# Replacing residues in a minibinder against a DUF5615 family PIN-like protein

The target was a DUF5615 family PIN-like protein from Alphaproteobacteria.

Target sequence: MRFAIEACVPAQLAVALRAFGADVTLASGRPGMPDDEVLSGSVSRDRVLITSDKDFGELVFRDGKAAVGVVLIRFDIVFDVLADETAKRILALEGEGRGVFAVLERTSVRIRHMPG

Starting binder: SRRERRELRSRIRAGLDLFREMFRRWRRRRRRGHHHHEEELRRELRNIYGSIEWLMRILRGKAEDADDESRRIIRRALRRLRRLKRRIERAMQ

Here is the predicted structure of the unmutated complex.
């Protein structure tokens, strides 16, 4: 259960994941770091990337960039119930997000397997 | 209730450790950032602030029905979160 979480994702999700025993680190370094550097960093650390930036779909599927896994959050986590529920949904993914590009909406998920 | 106290301590630790890490990271990024990244940095700081408030609301809610031991745990956590929240408030100004 190894994740890298981007600054754009509400920190409540990271707190919930850590409370459930996941190993969660902060993705990225400097402000404005290109998305491909963020993605390659998560790969070098063997972590599923959690983000709310849809541009990672282009990097993986159009540009063919490698990924351990990507979880794309497409909704706001505004209450404590949503943070815990969302963490449980992520941990319930096959392989806990490894090998997939998962797009999480408020009540649904779309999953694509990584190319290759 | 022993299980509930374990879960309580786990969430407090996860939150405090993460929020401190995020604020430290935010300060490093601010030093390195160019002026056109200021909105990104401001959003990140608001995220930390809102997440602290979220955890404080959870802890206050749990204190209403908590035993004495759990209340002491919560009270200590709230003091730590409040100090961090004030540091972030100053950085937002």
């Amino acid at each position: 259960m190894r994740f890298a979480i981007e600054a754009c994702v509400p920190a409540q999700l990271a707190v919930a994941l850590r409370a459930f025993g996941a190993d969660v680190t902060l993705a990225s370094g400097r402000p404005g770091m290109p998305d491909d550097e963020v993605l390659s960093g998560s790969v070098s650390r063997d972590r599923v990337l959690i983000t709310s930036d849809k541009d990672f779909g282009e990097l993986v599927f159009r540009d063919g960039k490698a990924a351990v896994g990507v979880v794309l959050i497409r909704f706001d986590i505004v209450f404590d119930v949503l943070a815990d529920e969302t963490a449980k949904r992520i941990l319930a993914l096959e392989g806990e997000g490894r090998g997939v590009f998962a797009v999480l909406e408020r009540t649904s998920v779309r999953i694509r397997h990584m190319p290759g | 209730s022993r299980r509930e106290r374990r879960e309580l301590r786990s969430r407090i630790r996860a939150g405090l450790d993460l929020f401190r890490e995020m604020f430290r990271r935010w300060r490093r990024r601010r030093r390195r950032g160019h002026h056109h990244h200021e909105e990104e940095l401001r959003r990140e700081l608001r995220n930390i602030y809102g997440s602290i408030e979220w955890l404080m609301r959870i802890l206050r809610g749990k204190a209403e029905d908590a035993d004495d031991e759990s209340r002491r745990i919560i009270r200590r956590a709230l003091r730590r979160l409040r100090r961090l929240k004030r540091r972030i408030e100053r950085a937002m100004q």

Nothing was assayed; all structures and effects on binding are model predictions.

## Step 1: A14→K

Binder A14, in the first helix, rested against target R18. Carrying A14→K, the predicted complex appeared far less stable than with the starting design, the initial template. No reliable pose emerged. A long, positive lysine probably fitted poorly beside the target's arginine.

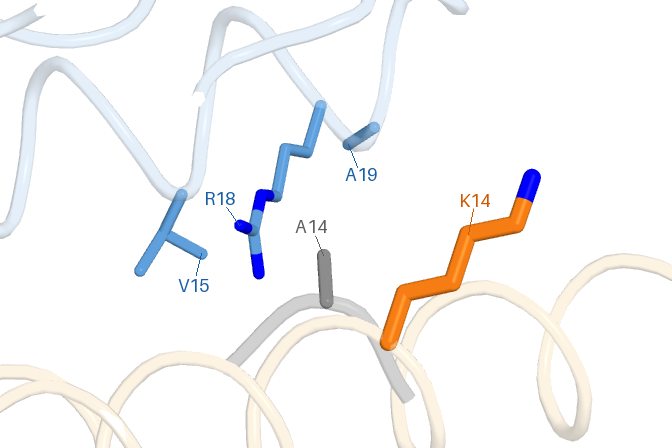
A14→K near target V15, R18 and A19, with the old side chain gray, the new one orange and target residues blue. The close-ups each come from a single predicted structure, whose polar contacts are dashed; the discussion ignores those that don't recur across predictions.

## Step 2: S10→A and F19→L

In the same helix, S10 grazed target A19 and F19 packed against target V15. With both replacements, the binder was predicted to bind much less avidly. It could not be placed confidently. Leucine may have covered V15 less well, but neither replacement was tested alone.

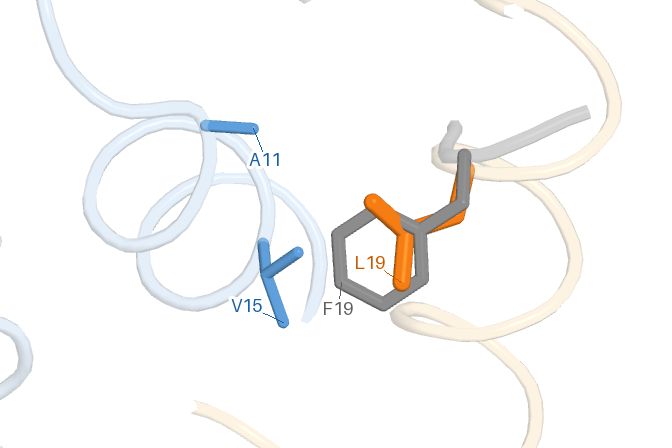
F19→L near target A11 and V15.

## Step 3: F19→M and R25→E

Binder F19 covered target V15, while R25, further along the helix, lay against target L26 and hydrogen-bonded to the backbone of A27. In this variant, predicted recognition was far poorer. The pose was uncertain, and losing either the aromatic ring or arginine's hydrogen bond could have been responsible.

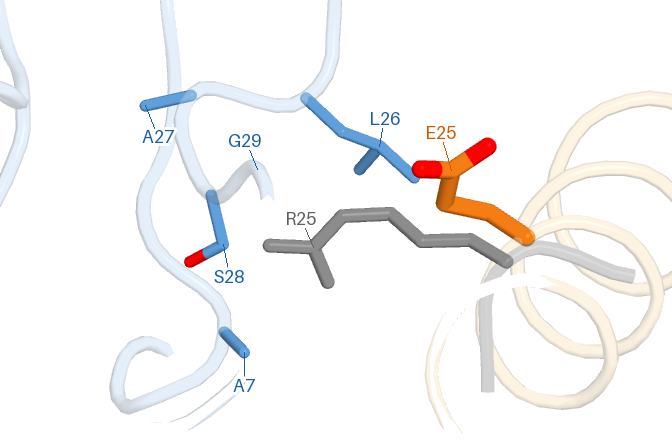
R25→E near target A7, L26 and A27.

## Step 4: R11→H and M22→L

Binder R11 formed a salt bridge with target D84, and M22 contacted target A11 and L26. Carrying this pair, the modelled complex appeared much less stable. No dependable pose remained. Histidine is shorter than arginine and mostly neutral, and leucine is less pliable than methionine, so either might have hurt.

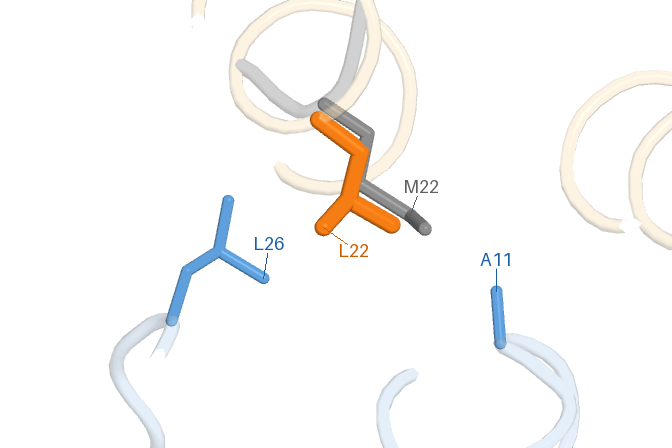
M22→L near target A11 and L26.

## Step 5: N47→L

N47, in the binder's second helix, hydrogen-bonded to the backbone of target A7, V9 and A11 and touched P10. With N47→L, the binder was expected to bind far less avidly. Its placement became unreliable. Leucine is similar in size but lacks the amide, so it likely left those backbone groups without partners.

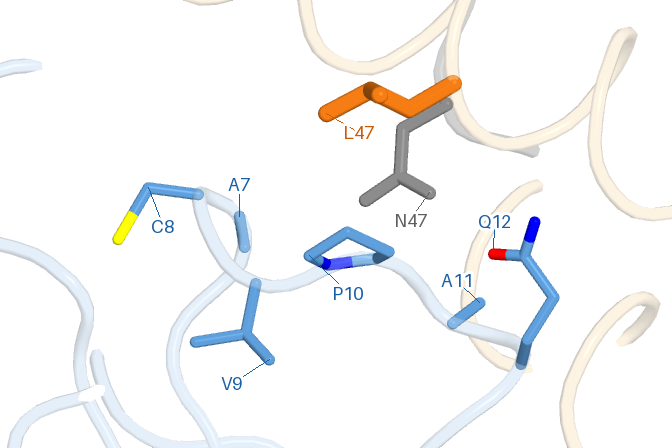
N47→L beside target A7, V9, P10 and A11.

## Step 6: S51→G

One turn on, binder S51 pressed against target A11 and Q12, hydrogen-bonding to both backbones and to the Q12 side chain. In the S51→G variant, predicted recognition was far better, and it became the template.

Glycine only brushed those residues, but contacts appeared elsewhere: binder L18 reached target L26, R25 reached target A7, and W54 hydrogen-bonded to the backbone of target D80. Removing the side chain probably let the helices settle more snugly, outweighing the lost hydrogen bonds.

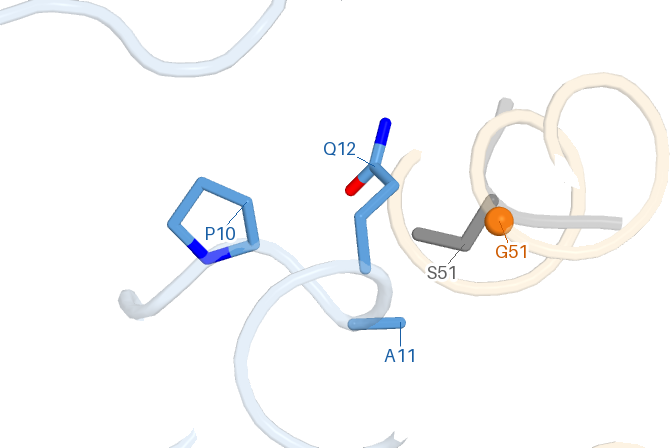
S51→G facing target P10, A11 and Q12.

## Step 7: R25→E and G51→S

Binder R25 now touched target A7 and L26 and bonded to A27, while G51 skimmed target A11 and Q12. Carrying these replacements, the predicted complex appeared far less stable than with the template.

E25 kept only L26, and S51 packed against target A11. Binder L18 lost target L26, and N47 lost both P10 and its hydrogen bond to A11. Given step 6, restoring serine likely explained at least part of the drop.

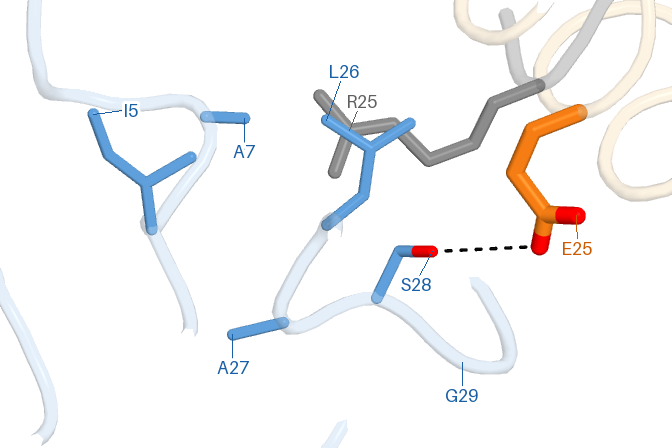
R25→E near target A7, L26 and A27.

## Step 8: R25→I and L41→V

Binder R25 spanned target A7, L26 and A27, and L41 in the second helix met target P31. With both replaced, the binder was predicted to bind less avidly. I25 retained only L26, V41 still touched P31, and binder E21 gained contact with L26. The shorter, branched side chains may have fitted less well, though their effects could not be separated.

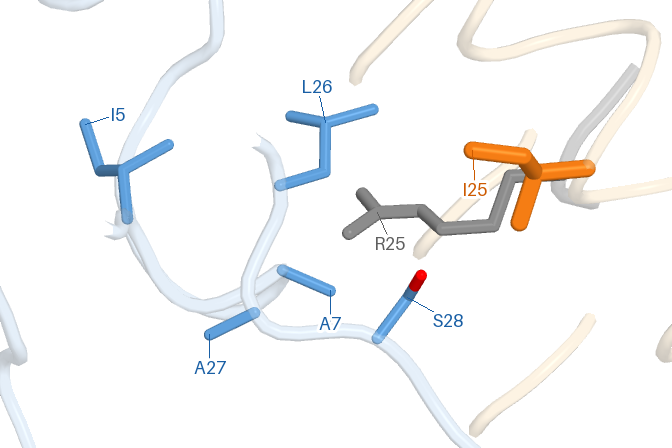
R25→I near target A7, L26 and A27.

## Step 9: W54→Y

W54, in the binder's second helix, lay across target Q12, V15, D80 and A83 and hydrogen-bonded to the D80 backbone. In the W54→Y variant, computed recognition was much poorer. No convincing pose was found. Tyrosine presumably could not reproduce the indole's broad surface and the position of its NH donor.

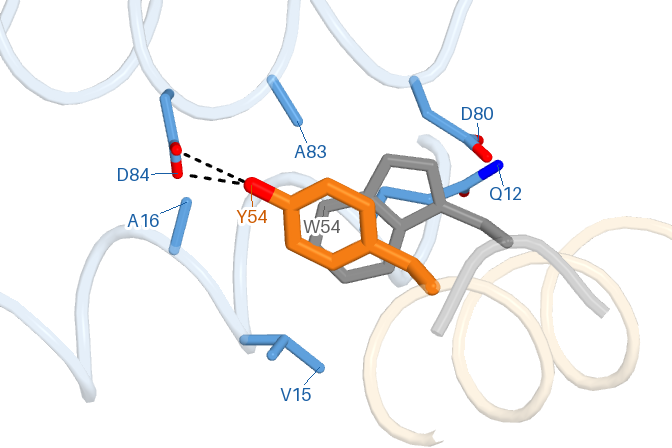
W54→Y among target Q12, V15, D80 and A83.

## Step 10: E40→S

Binder E40, early in the second helix, touched target P31 and hydrogen-bonded to the G32 backbone. Carrying E40→S, the modelled complex appeared about as stable as before, and the template was kept. Serine made no lasting contact, suggesting that glutamate's interactions had contributed little.

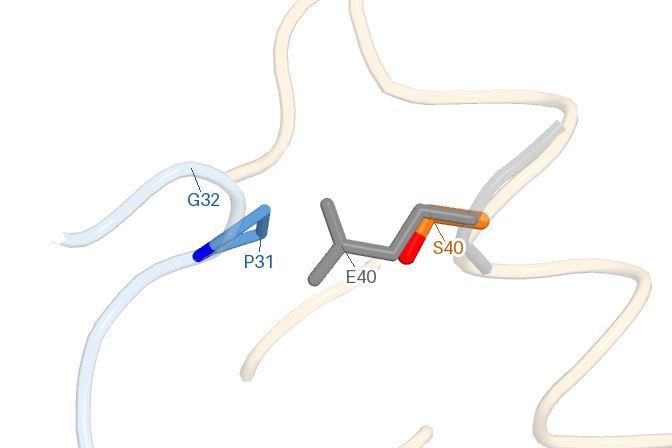
E40→S near target P31 and G32.

## Step 11: L18→K and R29→E

In the binder's first helix, L18 packed against target A14, V15 and L26, while R29 touched target P31 and bonded to the backbone of G29 and R30. With this pair, the binder was expected to bind much less avidly. The pose became doubtful. Charge on a hydrophobic patch was a plausible cause, as was glutamate's inability to donate hydrogen bonds.

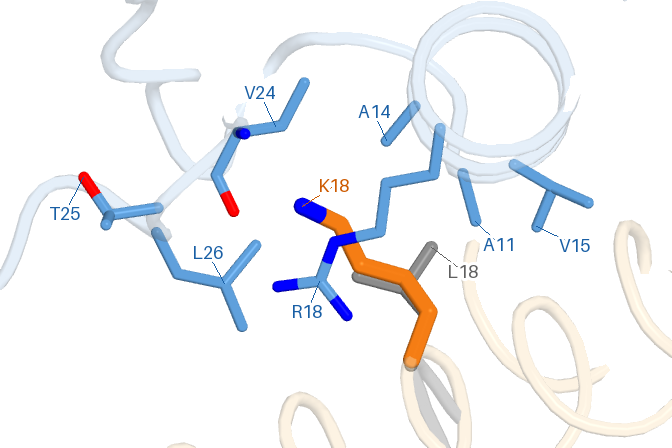
L18→K near target A14, V15, R18 and L26.

## Step 12: R25→K and N47→Y

Binder R25 contacted target A7, L26 and A27, and N47 bonded to the backbone of target A7, V9 and A11. In this variant, predicted recognition was far poorer.

The binder shifted. Y47 packed against target A7, A11 and L26, keeping hydrogen bonds to V9 and A11, while K25 merely grazed target T25. Binder E40 and E44 gained contacts, but L18, M22 and R29 lost target L26, A11 and a bond to G29, respectively. The bulky ring may have displaced the first helix, although lysine could also have contributed.

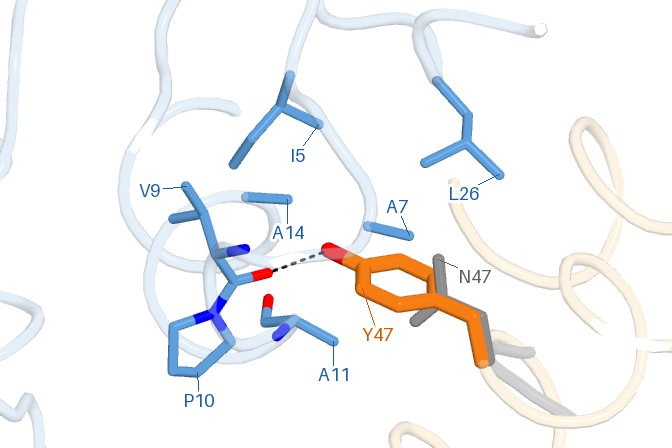
N47→Y near target A7, V9, A11 and L26.

## Step 13: L18→G

Binder L18 covered the nonpolar patch of target A14, V15 and L26. Carrying L18→G alone, the predicted complex appeared far less stable. There was no trustworthy pose. Glycine probably left a cavity and may have loosened the helix; like step 11, this pointed to a need for hydrophobic bulk.

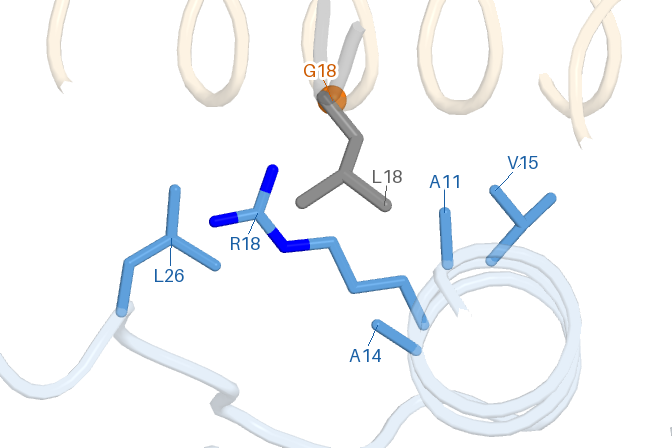
L18→G facing target A14, V15 and L26.

## Step 14: H37→S

H37, in the loop after the binder's first helix, touched target P31. With H37→S, the binder was predicted to bind much as before, so the template stayed. Serine still met P31, suggesting histidine was dispensable, although binder L18 lost target L26 and R25 lost target A7.

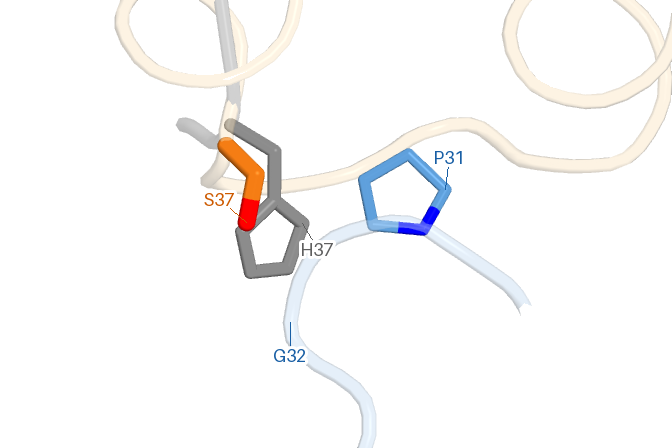
H37→S near target P31 and G32.

## Step 15: R25→Q and G33→L

Binder R25 reached target A7, L26 and A27, while G33 in the loop scarcely met target P31. In this variant, predicted recognition was better, making it the new template.

Q25 touched only L26, and L33 had no consistent contact. Binder L18 also lost target L26, and E40 lost P31. These contacts did not explain the gain, and neither replacement could be credited individually.

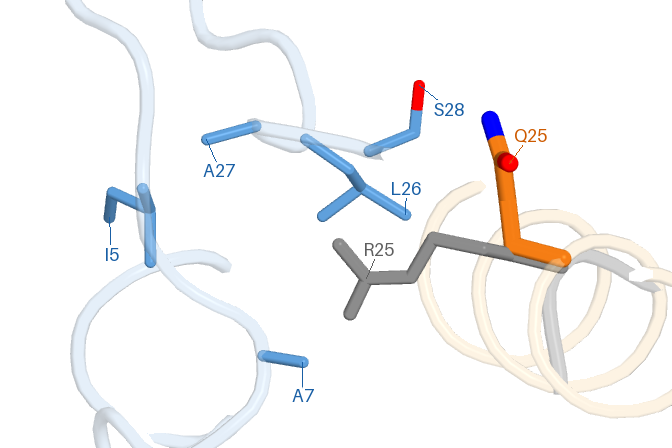
R25→Q near target A7, L26 and A27.

## Step 16: R29→Y and H37→F

Binder R29 hydrogen-bonded to the backbone of target G29 and touched G29 and P31, while H37 also lay against P31. Carrying both replacements, the modelled complex appeared more stable, and they were retained.

Y29 preserved those interactions and added target R30, while F37 covered P31 and G32. Binder L33 and E40 now met P31 too, and L18 reached target A11, though E40 lost its bond to G32. Aromatic rings pack well against proline and exposed backbone, which probably helped, but their separate contributions were unknown.

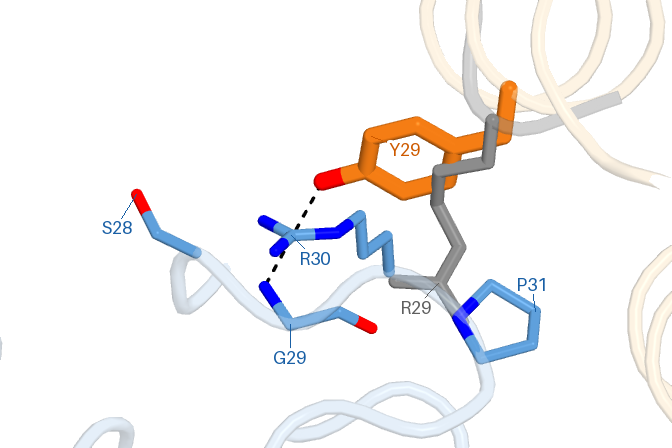
R29→Y along target S28, G29, R30 and P31.

## The resulting design

The best design combined S51→G, R25→Q, G33→L, R29→Y and H37→F. It was predicted to bind far better than the start, with a confidently modelled interface.

Final binder: SRRERRELRSRIRAGLDLFREMFRQWRRYRRRLHHHFEEELRRELRNIYGGIEWLMRILRGKAEDADDESRRIIRRALRRLRRLKRRIERAMQ

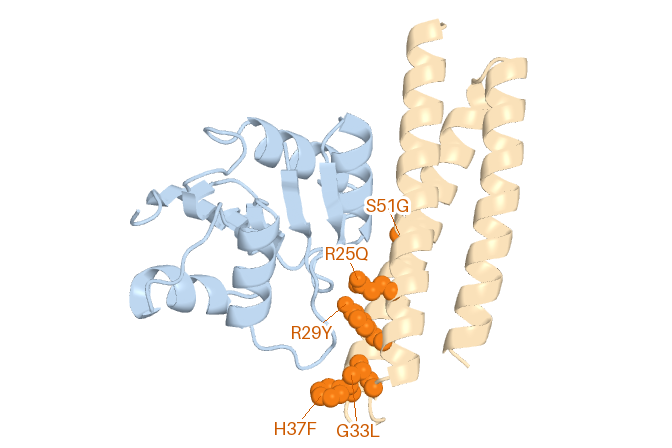
The final complex, with the target pale blue, the binder pale orange and side chains differing from the start as orange spheres.

## What this target wants from a binder

Single replacements gave the clearest guidance. The predictions favored hydrophobic leucine at binder position 18 over target A14 and V15, asparagine at 47 bonding to the backbone of target A7, V9 and A11, and tryptophan at 54 between target Q12, V15, D80 and A83. They favored small residues at close approaches: glycine at 51 and alanine at 14.

Paired replacements more tentatively supported aromatics at binder positions 29 and 37 around target P31, and glutamine at 25 together with leucine at 33. They also argued for keeping binder R11 opposite target D84, F19 on V15, and M22 on A11 and L26. Positions 37 and 40 tolerated serine.

The predictions disfavored lysine at binder position 14, stripping the side chain from 18, losing the amide at 47, and shrinking the ring at 54.